# Shaping an antibody Fv against an acyl carrier protein

The target was an acyl carrier protein from Tistrella, a member of the family of small proteins that hold growing acyl chains during biosynthesis. The site in question spanned two helical stretches and the loop that follows the second.

Target sequence: MTTTETWQRAISDWIVENYRRRHGGDPGPVDLDTDIIESRILDSLSIMNFVAFLEELVEREIDIAKIDIENMRTIRRIRDGVLGEVA

Starting Fv: VH: QVQLQQSGADLVRPGASVKLSCTASGFTIKYYYIHWVKQRPEQGLEWIGRIFAALGDIKYAPKFQDKATLTADTSSNTAYLQLSSLTSEDTAVYYCGRRLSRYSWGQGTTLTVSS VL: DIVMTQSQKLMSTSVGDRVSITCKASQIIGKHLAWYQQKPGQSPKPLIYLASNRNTGVPDRFTGSGSGTDFTLTINNVQSDDLADYFCLQYDQSPLTFGAGTKLELK

Predicted complex (target, then binder):
């Protein structure tokens, strides 16, 4: 399994588990292109925790002030935009 | 509120094993590195290792490779440090921490190894 | 292993003074350096991360500086509450390694 596939799985698992903790039920299907911001699967209160998780995953500091929110909308954009600029 | 609560002080005999616990609240432990640190008055602070349970990523300092075992239990949101073949050298305070540079460490567990 | 050297084991100071505590890495570690404060019976308190960034709640009289191998924690206008042990940590490479500490006490 590639590093990208491992990170993608961990991101998906985190998002689903965070939703369950926040809301008590399943968020429905979360695939690579699901808009997790618009659907409120990842709510504004969770974003700081999510960035902290991404920092752990990639083992480096992420400057939240420089994150483009549009690169947070889908797992694909997180993988390619936020984490791709790291790799 | 993000917190790490460690198990209470323990007194054990040489040759035994012990399992120290570190329970997280305010976050899901398996998605974050949990570090363990040993502190003795004369030897200072020593990093034992770290675990990222969701990835199965465990790393030990070479000095602790054969002494320590790091595990985590997602259902109880708890990380564990197991120390084997205890000697007086293992008498110390043991800390757990999420990101050591950024977050408050656990309160520490005092382990005393004595005959 | 990267050796972190705090050459000052004990520093005596007075309230109101400016104190500089040094830490030297045996290899280049960039800015992956943290500073901690520890008082008796307490866990270490994170003060500074990435060599110069203060953690939340740390007074601005604490400043960190340096890059590469040479790092300094500066405490301006020392208060009696600042009397403690101070440690550096490198987190650039495994194993993570700590300095031996510098104790700050009153003259």

On the target, those helical stretches ran from Thr6 to Arg21 and from Asn49 to Leu57, and the loop included Glu59, Arg60 and Glu61. Binder residues are marked VH or VL and numbered sequentially along each chain, not by an antibody scheme. All structures and outcomes here came from computation, and none from an assay.

Each step was compared with the current lead. At first that was the starting Fv, which the prediction could not place reliably on the target.

## The VH loops and CDR-L1

Step 1 was VH Y31I + Y103F, changing tyrosines in CDR-H1 and CDR-H3 that had no known partners. The predicted consequence was weakened binding. The variant had no reliable placement either, and the two substitutions could not be judged separately.

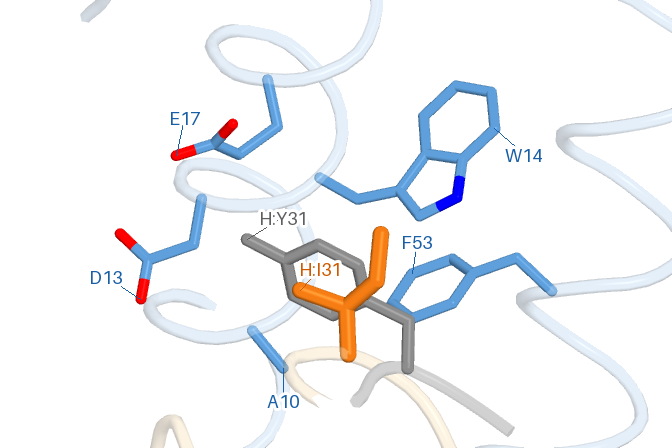
VH Y31I near target Asp13, Trp14, Glu17 and Phe53, with the old side chain gray, the new one orange and target residues blue. Each close-up shows one of several predicted models, with close polar atoms joined by dashes; only those that persist from model to model count as bonds in the text.

Step 2, VH Y31H, put a smaller, more polar ring at the same CDR-H1 position. For the binder in complex with the target, this was predicted to reduce affinity. No dependable contacts emerged to explain why.

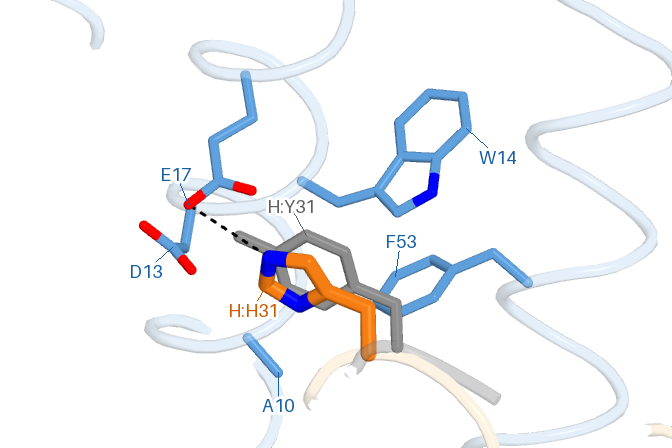
VH Y31H near target Asp13, Trp14, Glu17 and Phe53.

Step 3, VH R50Y, traded a CDR-H2 arginine, whose contacts were undetermined, for a neutral aromatic. In this variant the modelled interaction was weakened. Losing a positive charge against an acidic protein may have hurt, though the pose stayed uncertain.

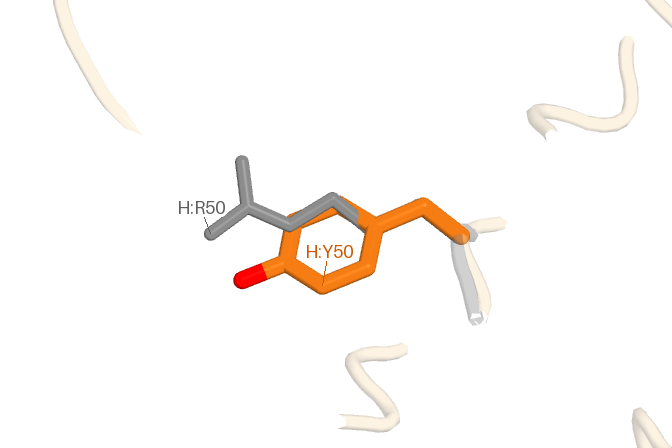
VH R50Y, with the old binder laid onto the new pose and no target residue close enough to draw.

Step 4 moved to a CDR-L1 histidine, also without an assigned partner. When we introduced VL H32Y, we saw looser predicted binding, and the larger ring did not settle the complex.

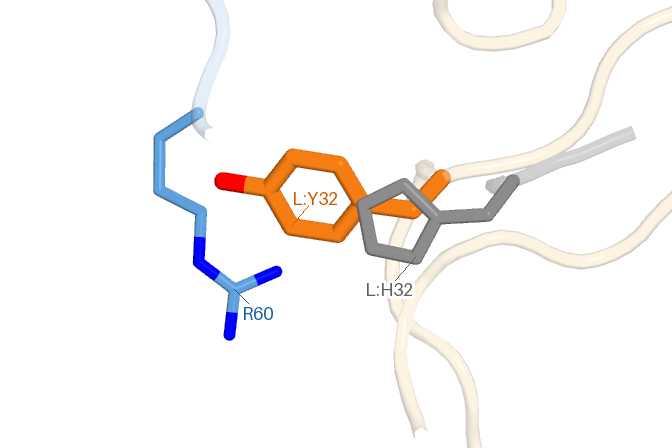
VL H32Y near target Arg60.

Step 5, VH L55R, replaced a CDR-H2 leucine of unknown role with a long, positive side chain. The computed consequence was weaker binding, again without a trustworthy pose. Added positive charge was apparently not enough in itself.

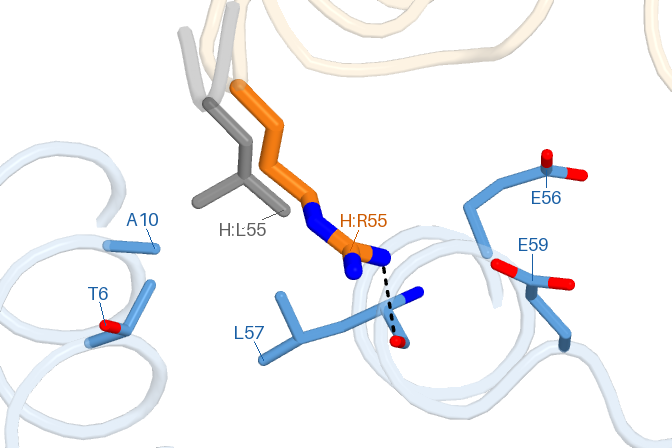
VH L55R near target Thr6, Ala10, Glu56, Leu57 and Glu59.

Step 6, VH Y31K + Y33L, removed two CDR-H1 rings whose contacts were unresolved. The pair was predicted to lower affinity. Neither the lysine nor the leucine could be placed with confidence, or singled out as the cause.

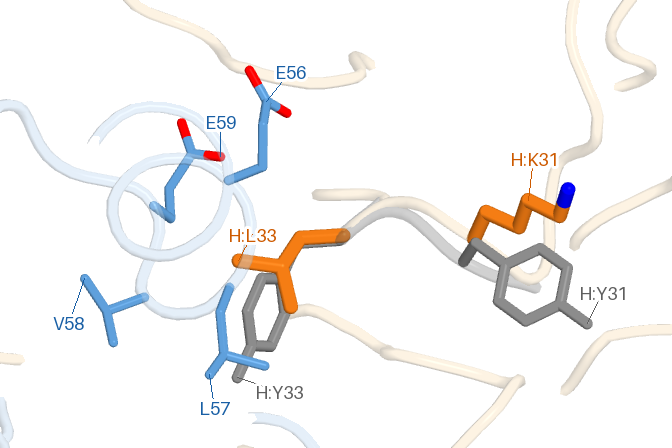
VH Y31K + Y33L, with the old binder laid onto the new pose, showing target Glu56, Leu57, Val58 and Glu59.

Step 7, VH Y33F + L55F, put phenylalanines into CDR-H1 and CDR-H2, at positions still lacking defined partners. The predicted interaction was weakened, and the structure was too uncertain to give a reason.

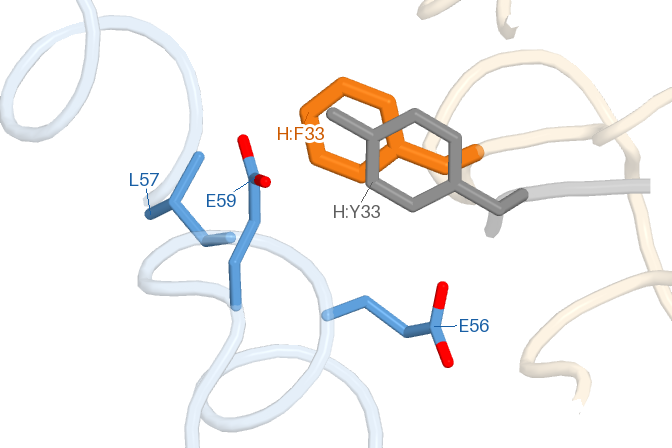
VH Y33F near target Glu56, Leu57 and Glu59.

## CDR-H2, the VL framework and CDR-H3

Step 8 returned to the CDR-H2 leucine. When we introduced VH L55A, leaving only a methyl group, we saw looser modelled binding. The pose remained unsettled, but with the arginine result this hinted that leucine's size and greasiness were useful.

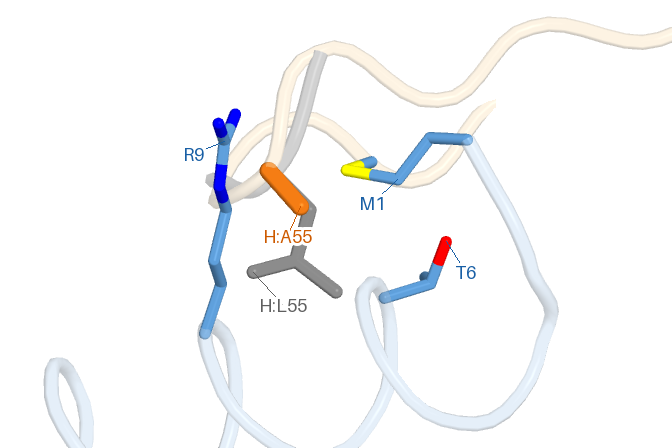
VH L55A, with the old binder laid onto the new pose, showing target Met1, Thr6 and Arg9.

Step 9, VL Y49M, exchanged a framework tyrosine with no established contact for a flexible side chain. The expected consequence was weakened binding, with no firm geometry to account for it.

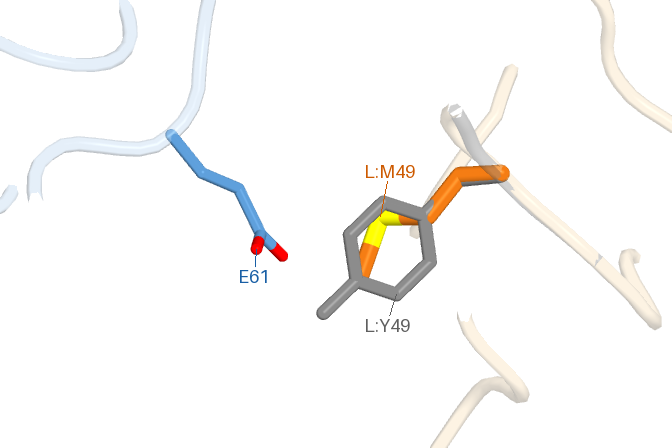
VL Y49M, with the old binder laid onto the new pose, showing target Glu61.

Step 10, VH Y31H + R50Y, combined the substitutions of steps 2 and 3. Together they were predicted to reduce affinity, as each had been alone, and the Fv still lacked a dependable position.

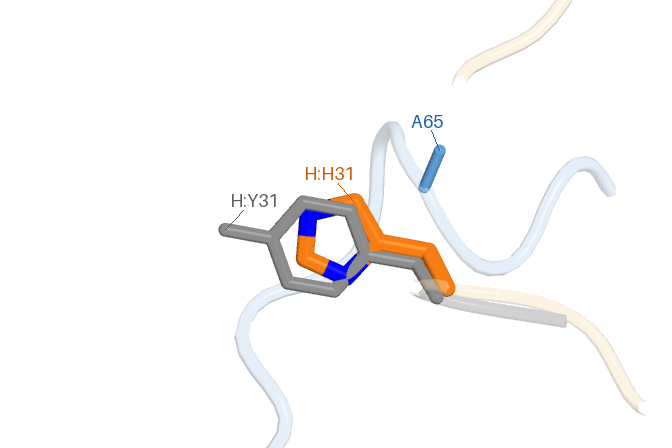
VH Y31H, with the old binder laid onto the new pose, showing target Ala65.

Step 11, VH R102Y, replaced a CDR-H3 arginine whose partners were unknown. The computed interaction was weakened. As at VH position 50, the lost charge was a plausible cause that the uncertain pose could not confirm.

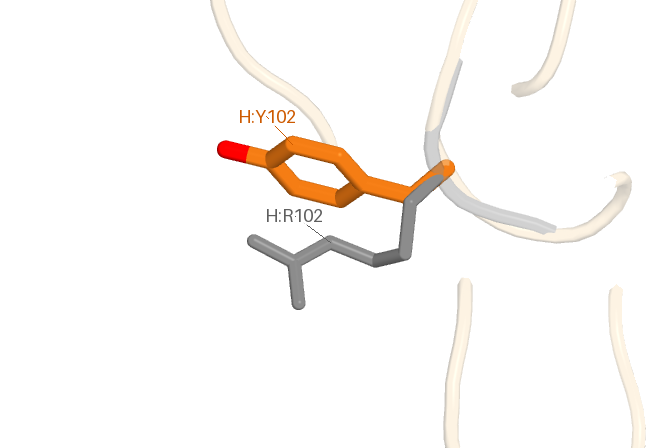
VH R102Y, with the old binder laid onto the new pose and no target residue close enough to draw.

## CDR-H1 and its neighbours

Step 12 concerned a CDR-H1 lysine, likewise without defined contacts. When we introduced the short, neutral side chain of VH K30S, we saw looser predicted binding. Charge may again have mattered, but no reliable pose appeared, and the starting Fv remained the current lead.

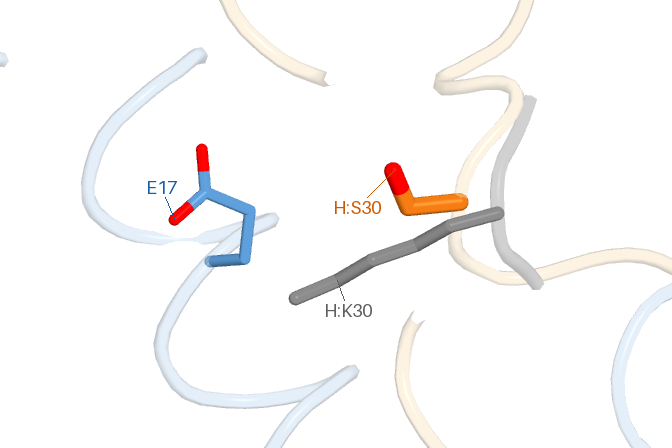
VH K30S near target Glu17.

Step 13, VH Y33R, swapped a CDR-H1 tyrosine with no assignable contacts for arginine. The predicted consequence was greatly strengthened binding, and this variant became the current lead.

The complex now had a confident pose. VH Arg33 lay against target Glu56 and Glu59 and formed salt bridges with both. It also hydrogen-bonded to Glu56 through its own backbone and to that residue's backbone. Arginine's long reach and broad charged tip suit neighbouring carboxylates, and that match probably anchored the Fv.

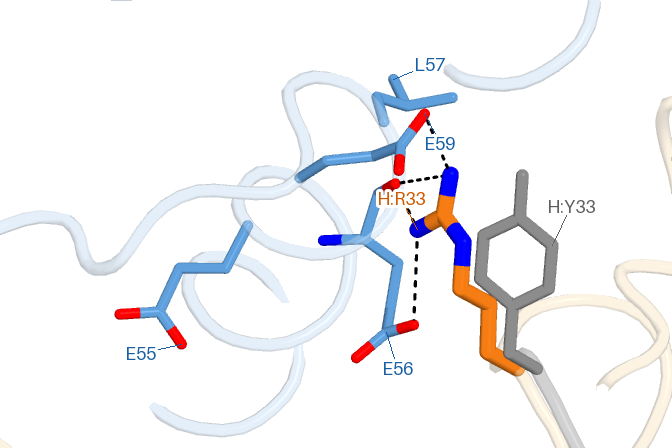
VH Y33R near target Glu55, Glu56, Leu57 and Glu59.

Step 14 was VH R99N, in CDR-H3. The arginine had rested on target Glu55 and formed salt bridges with Glu55, Glu56 and Glu61. The substitution was predicted to be roughly affinity-neutral, so the current lead stayed.

VH Asn99 only grazed target Glu56. Those salt bridges had apparently been worth little overall, perhaps because burying charged groups and immobilising a flexible side chain both carry a cost.

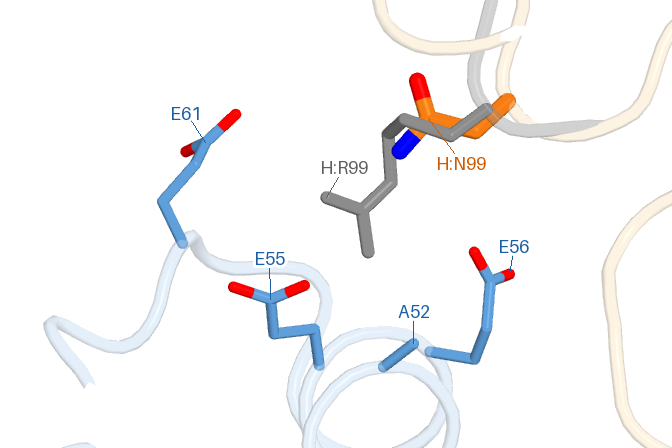
VH R99N near target Ala52, Glu55, Glu56 and Glu61.

Step 15 was VH Y31F + VL H32Y. VH Tyr31 had packed against target Asp13, Trp14, Glu17 and Phe53, with a hydrogen bond to Glu17, while VL His32 had just brushed target Arg60. In this variant the modelled interaction was strengthened, and both substitutions entered the current lead.

VH Phe31 kept the same packing without the hydrogen bond, and VL Tyr32 now leaned on target Arg60. Elsewhere, VH Tyr32 lost its contact with target Ala52, and VH Arg99 its salt bridge to Glu61. Better ring packing may have outweighed these losses, but neither substitution could claim the credit alone. VL H32Y had fared worse by itself in step 4, so its value may have depended on the anchored pose or on its companion.

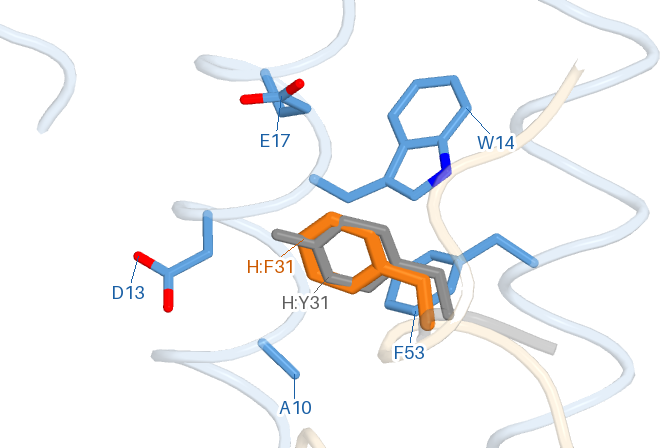
VH Y31F near target Asp13, Trp14, Glu17 and Phe53.

## CDR-H3 and CDR-L3

Step 16 revisited VH Arg99, which still rested on target Glu55 and paired with Glu55 and Glu56. When we introduced VH R99I, we saw tighter predicted binding, and the substitution was carried into the current lead.

VH Ile99 made no lasting target contact, but its surroundings changed. VH Tyr32 regained target Ala52 and hydrogen-bonded to the backbone of Asn49, VH Leu100 gained packing on Glu56, and VH Asp57 no longer sat close to the like-charged Glu59. The benefit was therefore probably indirect. Asparagine had shown that the arginine was dispensable, and a branched, nonpolar residue may additionally have helped the loops seat.

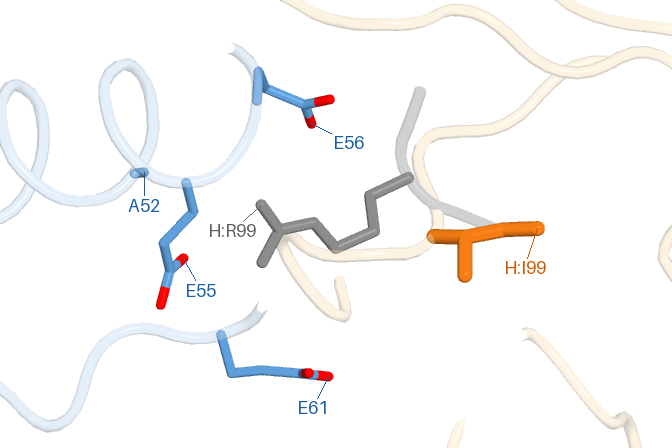
VH R99I near target Ala52, Glu55, Glu56 and Glu61.

Step 17, VH L100S, changed the next CDR-H3 residue, which had packed against target Glu55, Glu56, Glu59, Arg60 and Glu61. The predicted consequence was greatly weakened binding, and the current lead was kept.

VH Ser100 held no persistent contact. VH Tyr32 also lost its hold on target Asn49 and Ala52, and VH Arg50 its salt bridge to Glu59. Even charged side chains have nonpolar stems, and leucine had probably nestled among them, supporting the interface in a way that a small, polar serine could not.

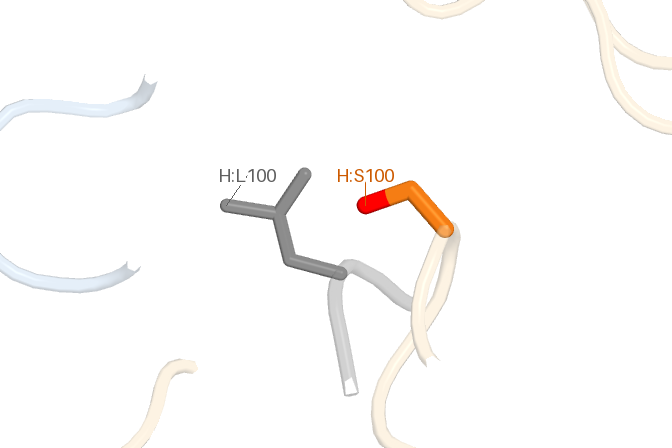
VH L100S, with the old binder laid onto the new pose and no target residue close enough to draw.

Step 18 was VL Y91L, in CDR-L3. The tyrosine had packed on and hydrogen-bonded to target Glu61, while its backbone bonded to Arg60. This substitution was predicted to reduce affinity and was not kept.

VL Leu91 retained the backbone bond but lost both contacts with target Glu61. A new hydrogen bond from VH Ser101 to Glu56 did not compensate. The position seemed to need tyrosine's combination of a ring and a hydroxyl.

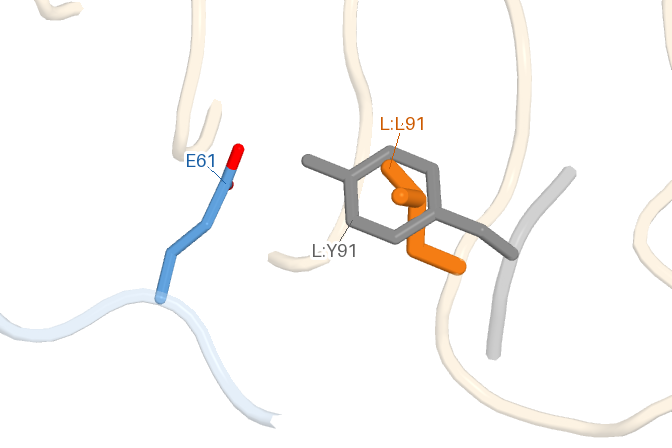
VL Y91L near target Glu61.

## The interface as a whole

The best design was the lead from step 16, carrying VH Y31F + Y33R + R99I and VL H32Y. It had a confidently modelled interface and far better predicted binding than the start.

Final Fv: VH: QVQLQQSGADLVRPGASVKLSCTASGFTIKFYRIHWVKQRPEQGLEWIGRIFAALGDIKYAPKFQDKATLTADTSSNTAYLQLSSLTSEDTAVYYCGRILSRYSWGQGTTLTVSS VL: DIVMTQSQKLMSTSVGDRVSITCKASQIIGKYLAWYQQKPGQSPKPLIYLASNRNTGVPDRFTGSGSGTDFTLTINNVQSDDLADYFCLQYDQSPLTFGAGTKLELK

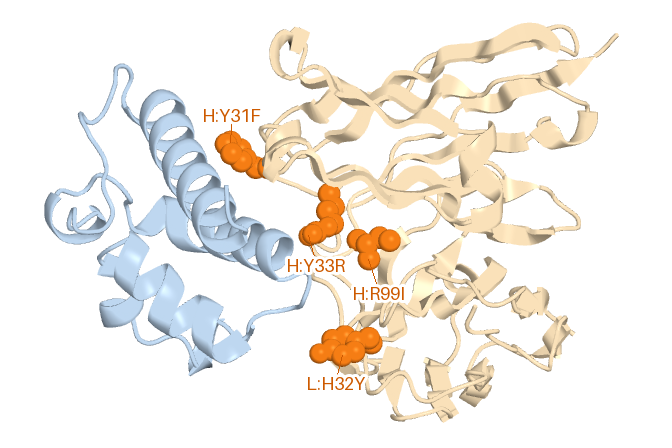
The final complex, with the target pale blue, the binder pale orange and side chains that differ from the start as orange spheres.

The predictions favored positive charge placed precisely against the target's glutamates. VH Arg33 was the anchor at Glu56 and Glu59, joined by VH Arg50 at Glu59 and VH Arg102 at Glu55. At VH position 99, they preferred isoleucine to an arginine with several salt bridges.

They also favored nonpolar bulk, above all VH Leu100 where the target's helix met its loop. On the helices, VH Phe31 covered Trp14 and Phe53, VH Tyr32 hydrogen-bonded to Trp14 and the Asn49 backbone, and VH Phe52 and Leu55 met Leu57, with Leu55 also reaching Thr6 and Trp7.

Along the target's loop, the favored design set VL Tyr32 and Asp92 against Arg60, and VL Tyr91, Tyr49 and Leu50 against Glu61. Several of these supporting contacts were never tested once the pose was established.

The predictions argued against shrinking VH Leu100 to serine, replacing VL Tyr91 with leucine, and adding positive charge indiscriminately. They favored a well-placed arginine surrounded by closely packed leucines and aromatic rings.